The starting design was a 64-residue minibinder with two helices, set against dehydratase GME11372 from Pestalotiopsis microspora.

Target sequence: MSSQPAADDVIGCLAAVYDWAESFDTKDWDRLRTVLAPTMRIDYTQVMGKIWESMPADDFIPLASDPKFLGNPLLKTQHFIGASKWEKTSDDEITGRHQVRVAHQRYADSGMKEVAKKGHAHGGATTWFKRVDGVWKFAGLCPDIRWSEYNYDEMFGEN

Starting binder: SSESSGTLRGRLMRELRPLQRIERRLKRRAARGELSPEEAAEEFEALDKPLEPVFKELIKAYLF

This is the structural model for those sequences.
Amino acid sequence: MSSQPAADDVIGCLAAVYDWAESFDTKDWDRLRTVLAPTMRIDYTQVMGKIWESMPADDFIPLASDPKFLGNPLLKTQHFIGASKWEKTSDDEITGRHQVRVAHQRYADSGMKEVAKKGHAHGGATTWFKRVDGVWKFAGLCPDIRWSEYNYDEMFGEN
Amino acid sequence: SSESSGTLRGRLMRELRPLQRIERRLKRRAARGELSPEEAAEEFEALDKPLEPVFKELIKAYLF
């Protein structure tokens, strides 16, 4: 059975998804660890035809923090979460649906002045939240990348 | 280098597609009853081994 969550539940889930996005944008992997549920539904079916139904958070964090990708200190990002809808699917489970845009700008060197590449993705996402010890934690996502612009396809790699 | 292999995303997708085609064929064979449950499990497990690292590398480029 599903229903509209109470306001306090929504506030908790908003805080969790904020910490998810902010962790990426500030490269604060301890914050990421704190906001994740112990296991996650990582549904990349739309993007590449793959779902991990129950990925341990400990396995996800090294993927997110890889210095060749989001962990690259020359890369600035903004994971922007826009308008959202929420559905409570059980006492301890909420699903979010969001507008999402992700900006990327990679600099040429540590001076952080000359832009080497920029590229952005636009779309939506479904997110999952689980209540763990009274606290709403980020428990997974399904991105729906609808279009991109500039050098999005070249953002990661040697050039 | 004077020649690149294209974008990282593009290169990983090119690696992925042949394996995914094999996976789709395997699923069809299983659905048509052309494999015993044991044969299907063995074939899917053998396919998962090379697929998993490709998926894990690719997701790093699509964190949303």

All structures and outcomes here were computed rather than measured, so every statement about binding is a prediction from a modelled interface.

The binder's second helix supplied most of the interface, lying across target Tyr44, Met48, Trp52 and Phe69, with salt bridges to target Lys50, Asp66 and Lys68. Its tail reached nonpolar residues on the target's strands, while the first helix met the loop around target Tyr152. Below, residues belong to the binder unless marked as the target's.

## Variant 1

In p.Ile59Leu + p.Phe64Gln, the outgoing isoleucine had touched target Tyr44, Met48 and Trp52, and the phenylalanine target Val100, Val102, Pro143 and Ile145. The modelled interaction got stronger, making this the running best. Leu59 exchanged target Met48 for target Ile42, while Gln64 kept target Ile145 and formed a backbone hydrogen bond to target Tyr44. Leucine's shape may have fitted better, but neither swap was tested alone.

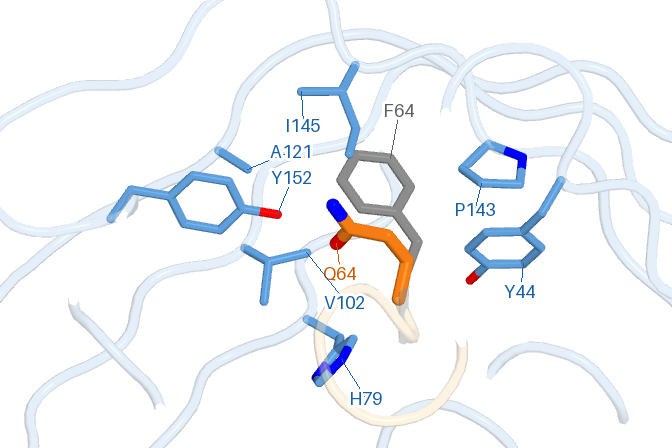
The p.Phe64Gln swap near target Tyr44, Val102 and Ile145, with the old side chain gray, the new one orange and target residues blue. Here and below, any dashes link polar atoms that lie close in one sampled model; the description keeps to bonds found in a majority of the models.

## Variant 2

Next came p.Met13Trp + p.Val54Ile + p.Lys56Ile. Met13 had rested on target Val47 and Met48, Lys56 on target Leu63, and Val54 on no target residue. The predicted interaction strengthened, and all three swaps were carried forward. Trp13 kept methionine's partners, Ile54 stayed off the interface, and Ile56 added target Trp52. Fuller coverage of nonpolar surface is a plausible reason.

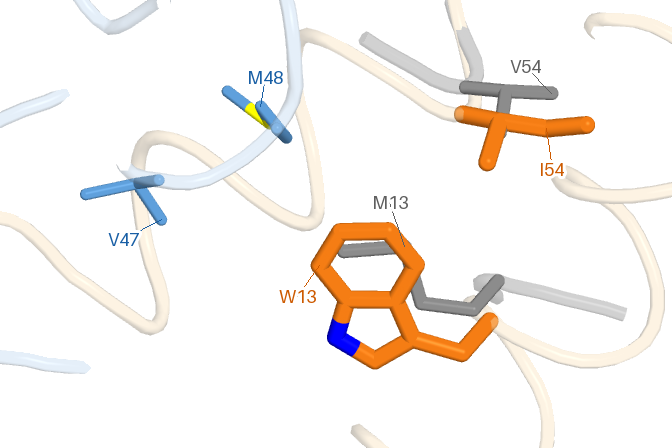
The p.Met13Trp + p.Val54Ile swaps with target Val47 and Met48.

## Variant 3

Of the residues replaced in p.Arg9Ile + p.Leu19Lys + p.Leu51Met, only Arg9 had engaged the target, hydrogen bonding to its Tyr152 and pairing with its Asp153. The modelled interaction weakened, so variant 2 remained the running best. Ile9 merely grazed target Asp153. Losing arginine's polar bonds may have mattered in this combination, though the other swaps could have disturbed the helices.

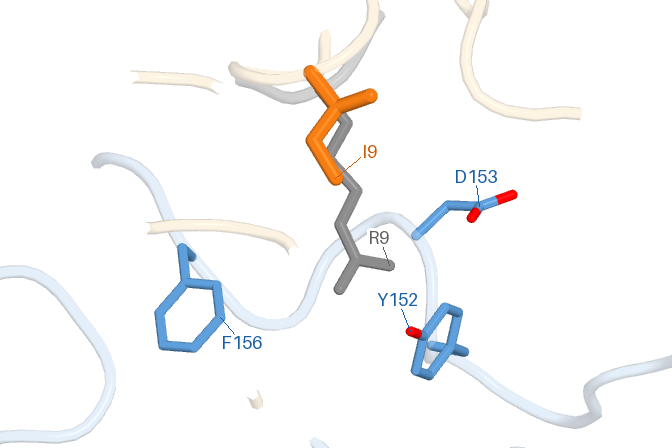
The p.Arg9Ile swap with target Tyr152, Asp153 and Phe156.

## Variant 4

The pair p.Phe44Leu + p.Phe55Gln removed two rings: Phe44, off the interface, and Phe55, against target Met48, Lys50 and Trp52. Predicted binding became far weaker. The binder could not be placed reliably, so any cost of losing aromatic packing is an inference.

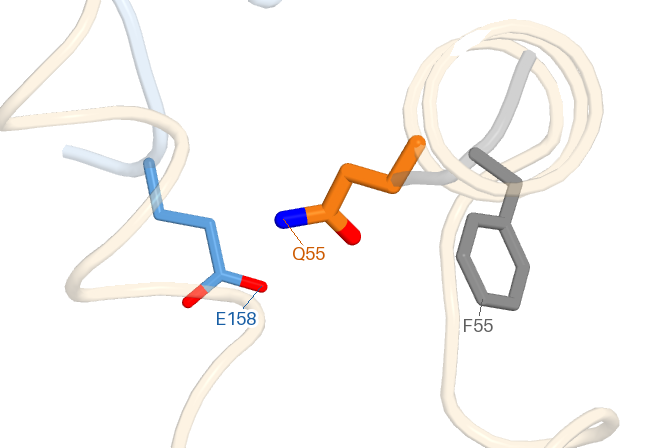
The p.Phe55Gln swap and target Glu158, with the old binder overlaid on the new pose.

## Variant 5

In p.Ser4Asn + p.Phe55Gln, the same ring beside target Trp52 was replaced along with a loop serine lacking steady target contact. The modelled interaction was again much weaker, and the binder's position uncertain. Suspicion fell on the shared Gln55, although it was not isolated.

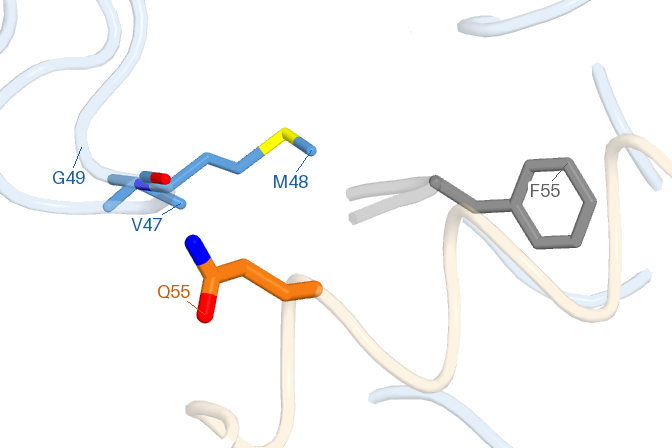
An overlay showing p.Phe55Gln with target Val47, Met48 and Gly49.

## Variant 6

The set p.Ser5Pro + p.Arg9Ile + p.Phe55Gln changed a noncontacting serine, the arginine at target Tyr152 and Asp153, and the ring at target Trp52. The predicted interaction weakened only slightly. Gln55 retained phenylalanine's partners, while Glu52 lost its bonds to target Lys50 and Trp52. Glutamine could apparently occupy this site in some sequence contexts.

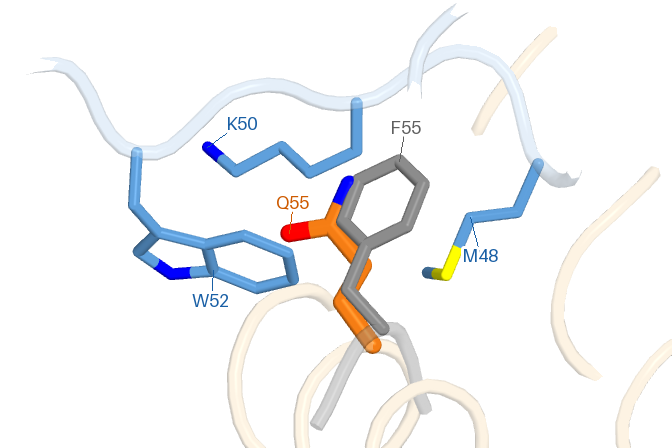
The p.Phe55Gln swap among target Met48, Lys50 and Trp52.

## Variant 7

With p.Ser2Asp + p.Glu23His + p.Phe55Gln, two residues outside the interface changed alongside the ring touching target Met48, Lys50 and Trp52. Modelled binding fell sharply. No dependable arrangement emerged, leaving no contacts to explain the fall.

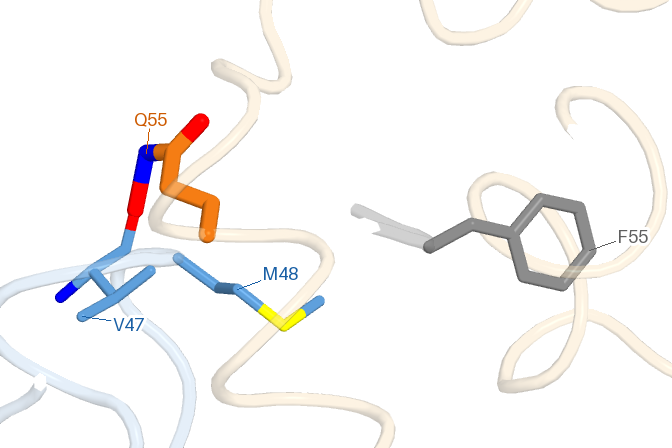
An overlay showing p.Phe55Gln with target Val47 and Met48.

## Variant 8

Three aromatics changed in p.Trp13Leu + p.Phe55Ile + p.Tyr62Val. Together they had covered target Tyr44, Val47, Met48, Lys50 and Trp52. The modelled interaction got far weaker. Leu13 only brushed target Val47, Ile55 lost target Met48, and Val62 lacked the backbone hydrogen bond to target Tyr44. The smaller side chains probably covered this patch poorly.

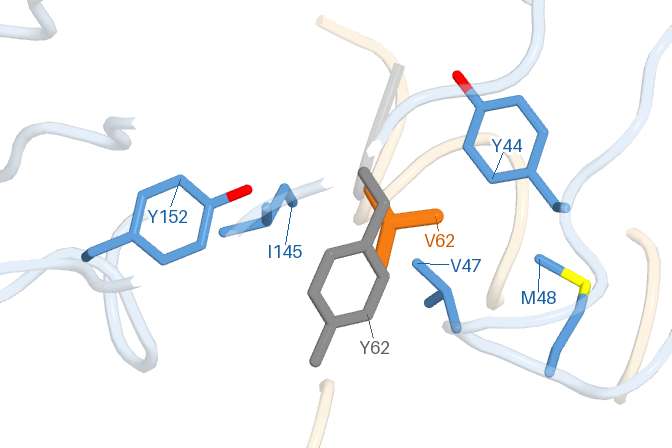
The p.Tyr62Val swap with target Tyr44, Val47 and Met48.

## Variant 9

In p.Arg9Ile + p.Glu23His + p.Phe55Gln, Arg9 had bonded to target Tyr152 and Asp153, Glu23 had no target partner, and Phe55 had touched target Met48, Lys50 and Trp52. A slightly stronger modelled interaction made this the running best.

Ile9 and Gln55 lay against their predecessors' partners, and Ala61 gained contact with target Phe156 and a backbone hydrogen bond to target Tyr152. Every one of these swaps had appeared in a variant predicted to be weaker. Gln55 gave a reliable placement only alongside Ile9, suggesting that their effects were interdependent, though the contacts did not show how.

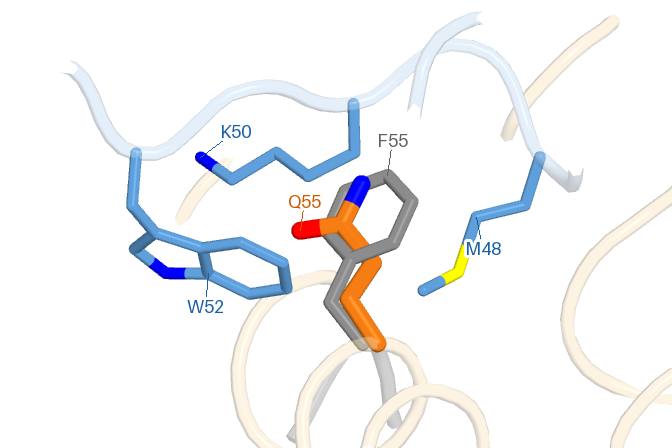
The p.Phe55Gln swap beside target Met48, Lys50 and Trp52.

## Variant 10

Neither residue replaced in p.Glu3Tyr + p.Arg24Asn had steadily touched the target. Predicted binding was essentially unchanged, and variant 9 stayed the running best. Tyr3 reached target Asp153, but Ile9 lost target Tyr152, perhaps offsetting any gain.

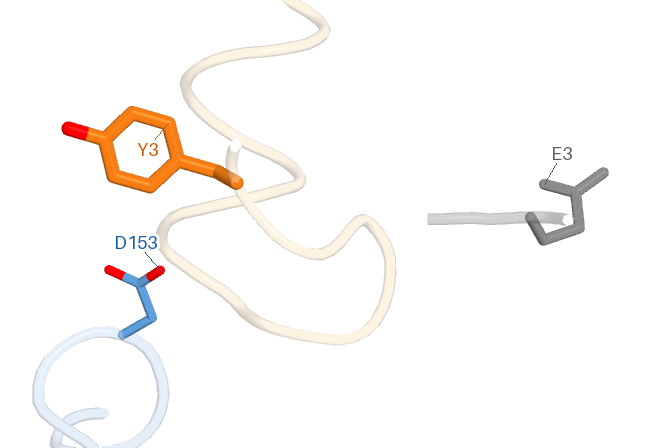
An overlay showing p.Glu3Tyr with target Asp153.

## Variant 11

The swaps p.Ser5Pro + p.Leu26Ile + p.Glu43Gln also fell outside the interface. The modelled interaction weakened. The new residues stayed clear of the target, yet Thr7 and Ile9 lost contact with target Asp153. Proline restricts the backbone and may have redirected the binder's opening loop.

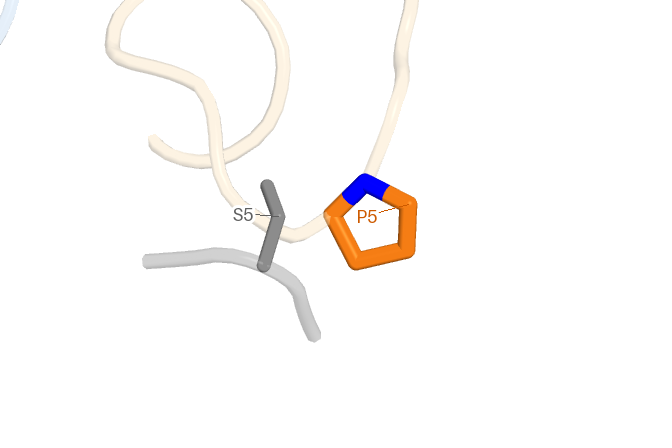
An overlay showing p.Ser5Pro, with no target residue close enough to draw.

## Variant 12

In p.Ser4Asn + p.Gln64Arg, the serine had no target partner, while the glutamine had touched target Val102, Pro143 and Ile145. The result was weaker predicted binding. Arg64 instead met target His79, His104, Tyr152 and Phe156, and Ile9 lost its contacts. A long, charged side chain may have been ill suited to the original nonpolar site.

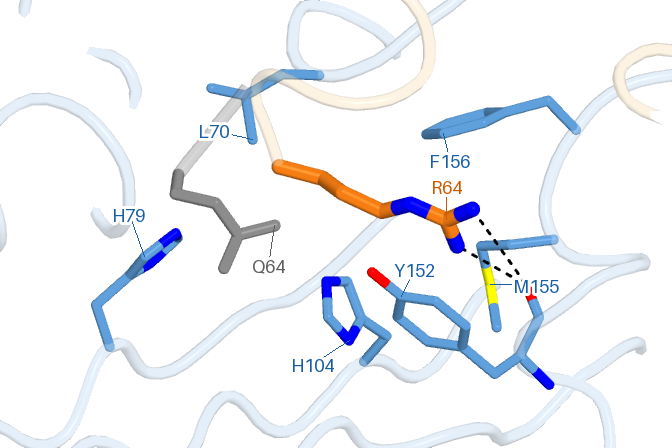
An overlay showing p.Gln64Arg with target His79, His104, Tyr152 and Phe156.

## Variant 13

Before p.Gln20Asn + p.Lys49Glu, Gln20 had hydrogen bonded to the backbone of target Met48, and Lys49 had no steady target contact. The interaction got weaker in the model. Asn20, one carbon shorter, lost the bond, probably for lack of reach, though the charge reversal at position 49 could also have contributed.

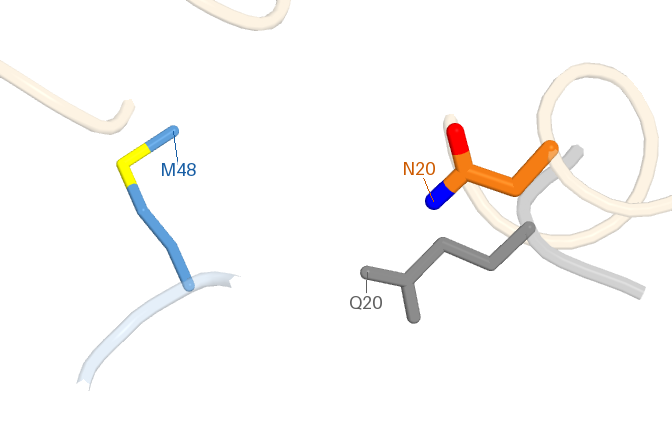
The p.Gln20Asn swap beside target Met48.

## Variant 14

The set p.Leu8Asn + p.Ile9Val + p.Lys60Asn involved both helices. Leu8 and Lys60 had both touched target Phe69, Lys60 had paired with target Asp66, and Ile9 had met target Tyr152 and Asp153. The modelled interaction became far weaker, with no trustworthy placement. Removing nonpolar bulk and a salt bridge together was a likely cause.

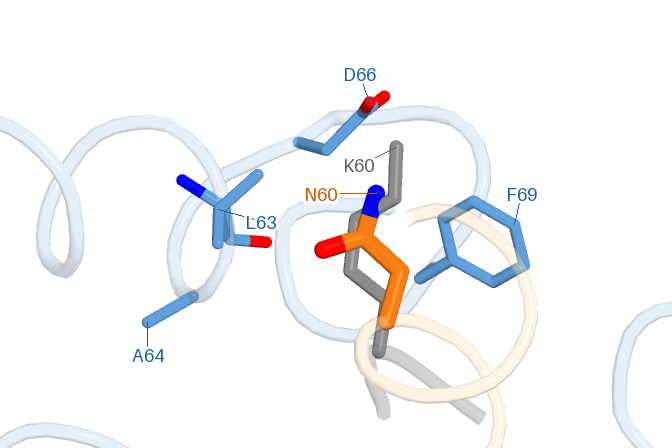
The p.Lys60Asn swap with target Leu63, Ala64, Asp66 and Phe69.

## Variant 15

In p.Ile9Arg + p.Ala61Gln + p.Gln64Tyr, Ile9 and Ala61 had both met target Tyr152, and Gln64 the target's strands. Predicted binding weakened. Arg9 regained its salt bridge to target Asp153 and Tyr64 spread across the strands, but Gln61 lacked alanine's backbone bond to target Tyr152. Crowding at position 61 may have outweighed the added contacts.

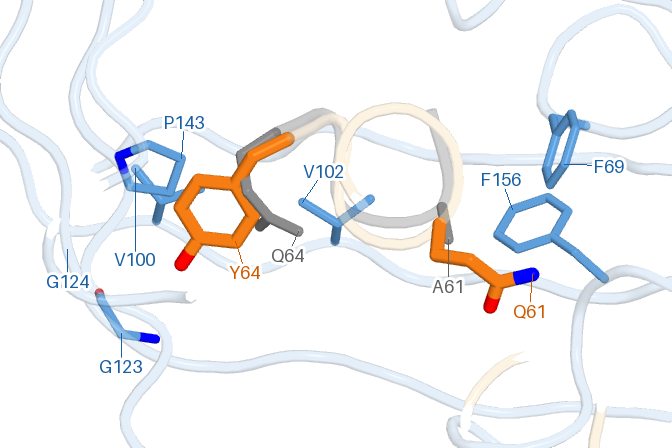
The p.Ala61Gln + p.Gln64Tyr swaps with target Phe69, Val102, Pro143 and Phe156.

## Variant 16

The residues replaced in p.Leu8His + p.Glu52Leu + p.Gln64Tyr had respectively touched target Phe69 and Phe156, bonded to target Lys50 and Trp52, and rested on the target's strands. The modelled interaction held about level. His8 left both phenylalanines and Leu52 lost the polar bonds, while Tyr64 hydrogen bonded to the backbone of target Gly123 and Gly124. Gains at the tail may have balanced those losses.

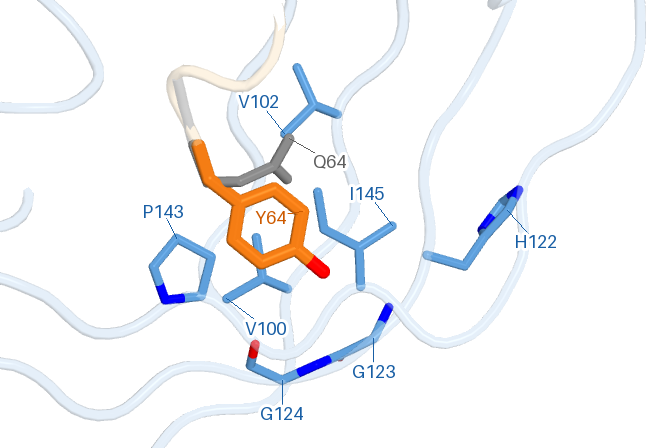
The p.Gln64Tyr swap with target Val100, Val102, Gly123 and Gly124.

## Variant 17

Before p.Trp13Met + p.Leu59Tyr + p.Ala61Phe, Trp13 had touched target Met48, Leu59 target Ile42, Tyr44 and Trp52, and Ala61 target Phe69, Tyr152 and Phe156. A much weaker modelled interaction followed, and the binder's location was unresolved. The new rings at positions 59 and 61 may have been too bulky.

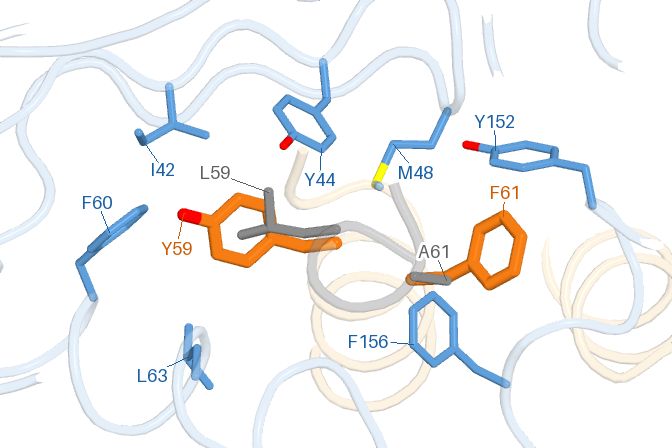
The p.Leu59Tyr + p.Ala61Phe swaps with target Ile42, Tyr44, Tyr152 and Phe156.

## Variant 18

In p.Ile9Arg + p.Lys60Tyr + p.Tyr62Val, Ile9 had met target Tyr152, Lys60 had paired with target Asp66, and Tyr62 had touched target Tyr44, Val47, Ile145 and Tyr152. Predicted binding dropped steeply, leaving no credible arrangement. Since earlier running bests carried Arg9, the lost salt bridge and the shrinking of position 62 seemed likelier causes.

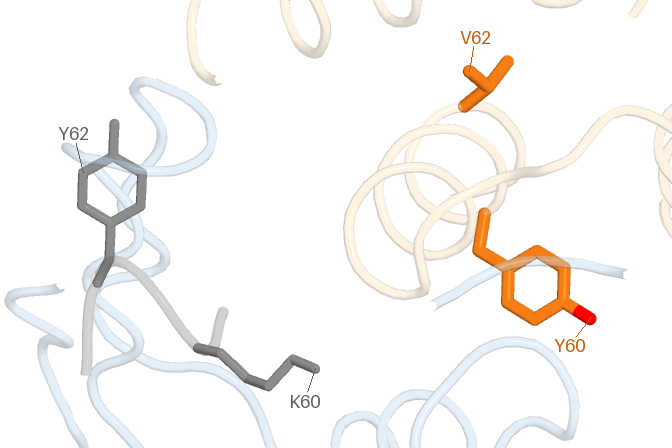
An overlay showing p.Lys60Tyr + p.Tyr62Val, with no target residue close enough to draw.

## Variant 19

The swaps p.Thr7Tyr + p.Leu59Tyr + p.Ala61Ile enlarged residues that had touched target Asp153, Trp52 and Phe69, respectively. The modelled interaction got far weaker, and contacts could not be assigned reliably. As in variant 17, overfilling positions 59 and 61 was a plausible explanation.

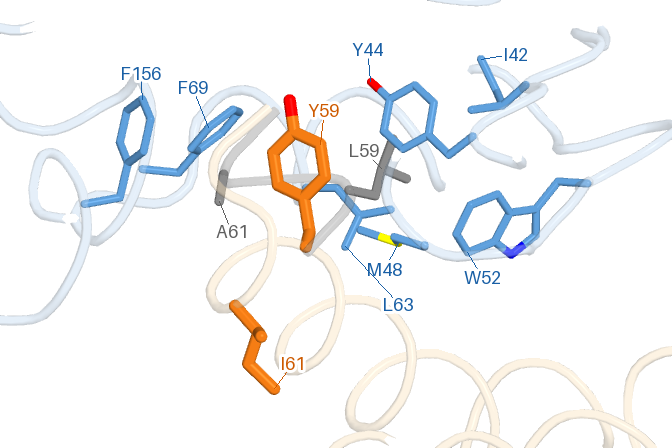
The p.Leu59Tyr + p.Ala61Ile swaps with target Tyr44, Trp52, Phe69 and Phe156.

## The overall best and its lessons

Variant 9 was the overall best, with a confidently modelled interface and a far stronger predicted interaction than the start. It carried p.Arg9Ile + p.Met13Trp + p.Glu23His + p.Val54Ile + p.Phe55Gln + p.Lys56Ile + p.Ile59Leu + p.Phe64Gln.

Final binder: SSESSGTLIGRLWRELRPLQRIHRRLKRRAARGELSPEEAAEEFEALDKPLEPIQIELLKAYLQ

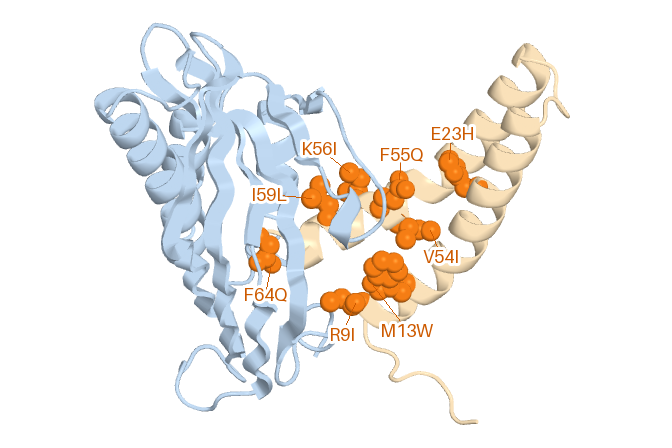
The final complex, with the target pale blue, the binder pale orange and side chains that differ from the start as orange spheres.

Because swaps always came in groups, preferences at single positions remain inferences. The predictions favored a second helix with medium nonpolar side chains at positions 56 and 59 against target Trp52, lysine at 60 beside target Asp66, a small residue at 61 and an aromatic at 62. On the first helix, they favored tryptophan at 13 over target Met48 and glutamine at 20 within reach of that residue's backbone. Position 55 accepted phenylalanine, or glutamine when Ile9 was present, and position 64 accepted glutamine and possibly tyrosine.

The predictions disfavored combinations that enlarged positions 59 and 61, shrank Tyr62, removed Lys60, put arginine at 64, or introduced Gln55 without Ile9.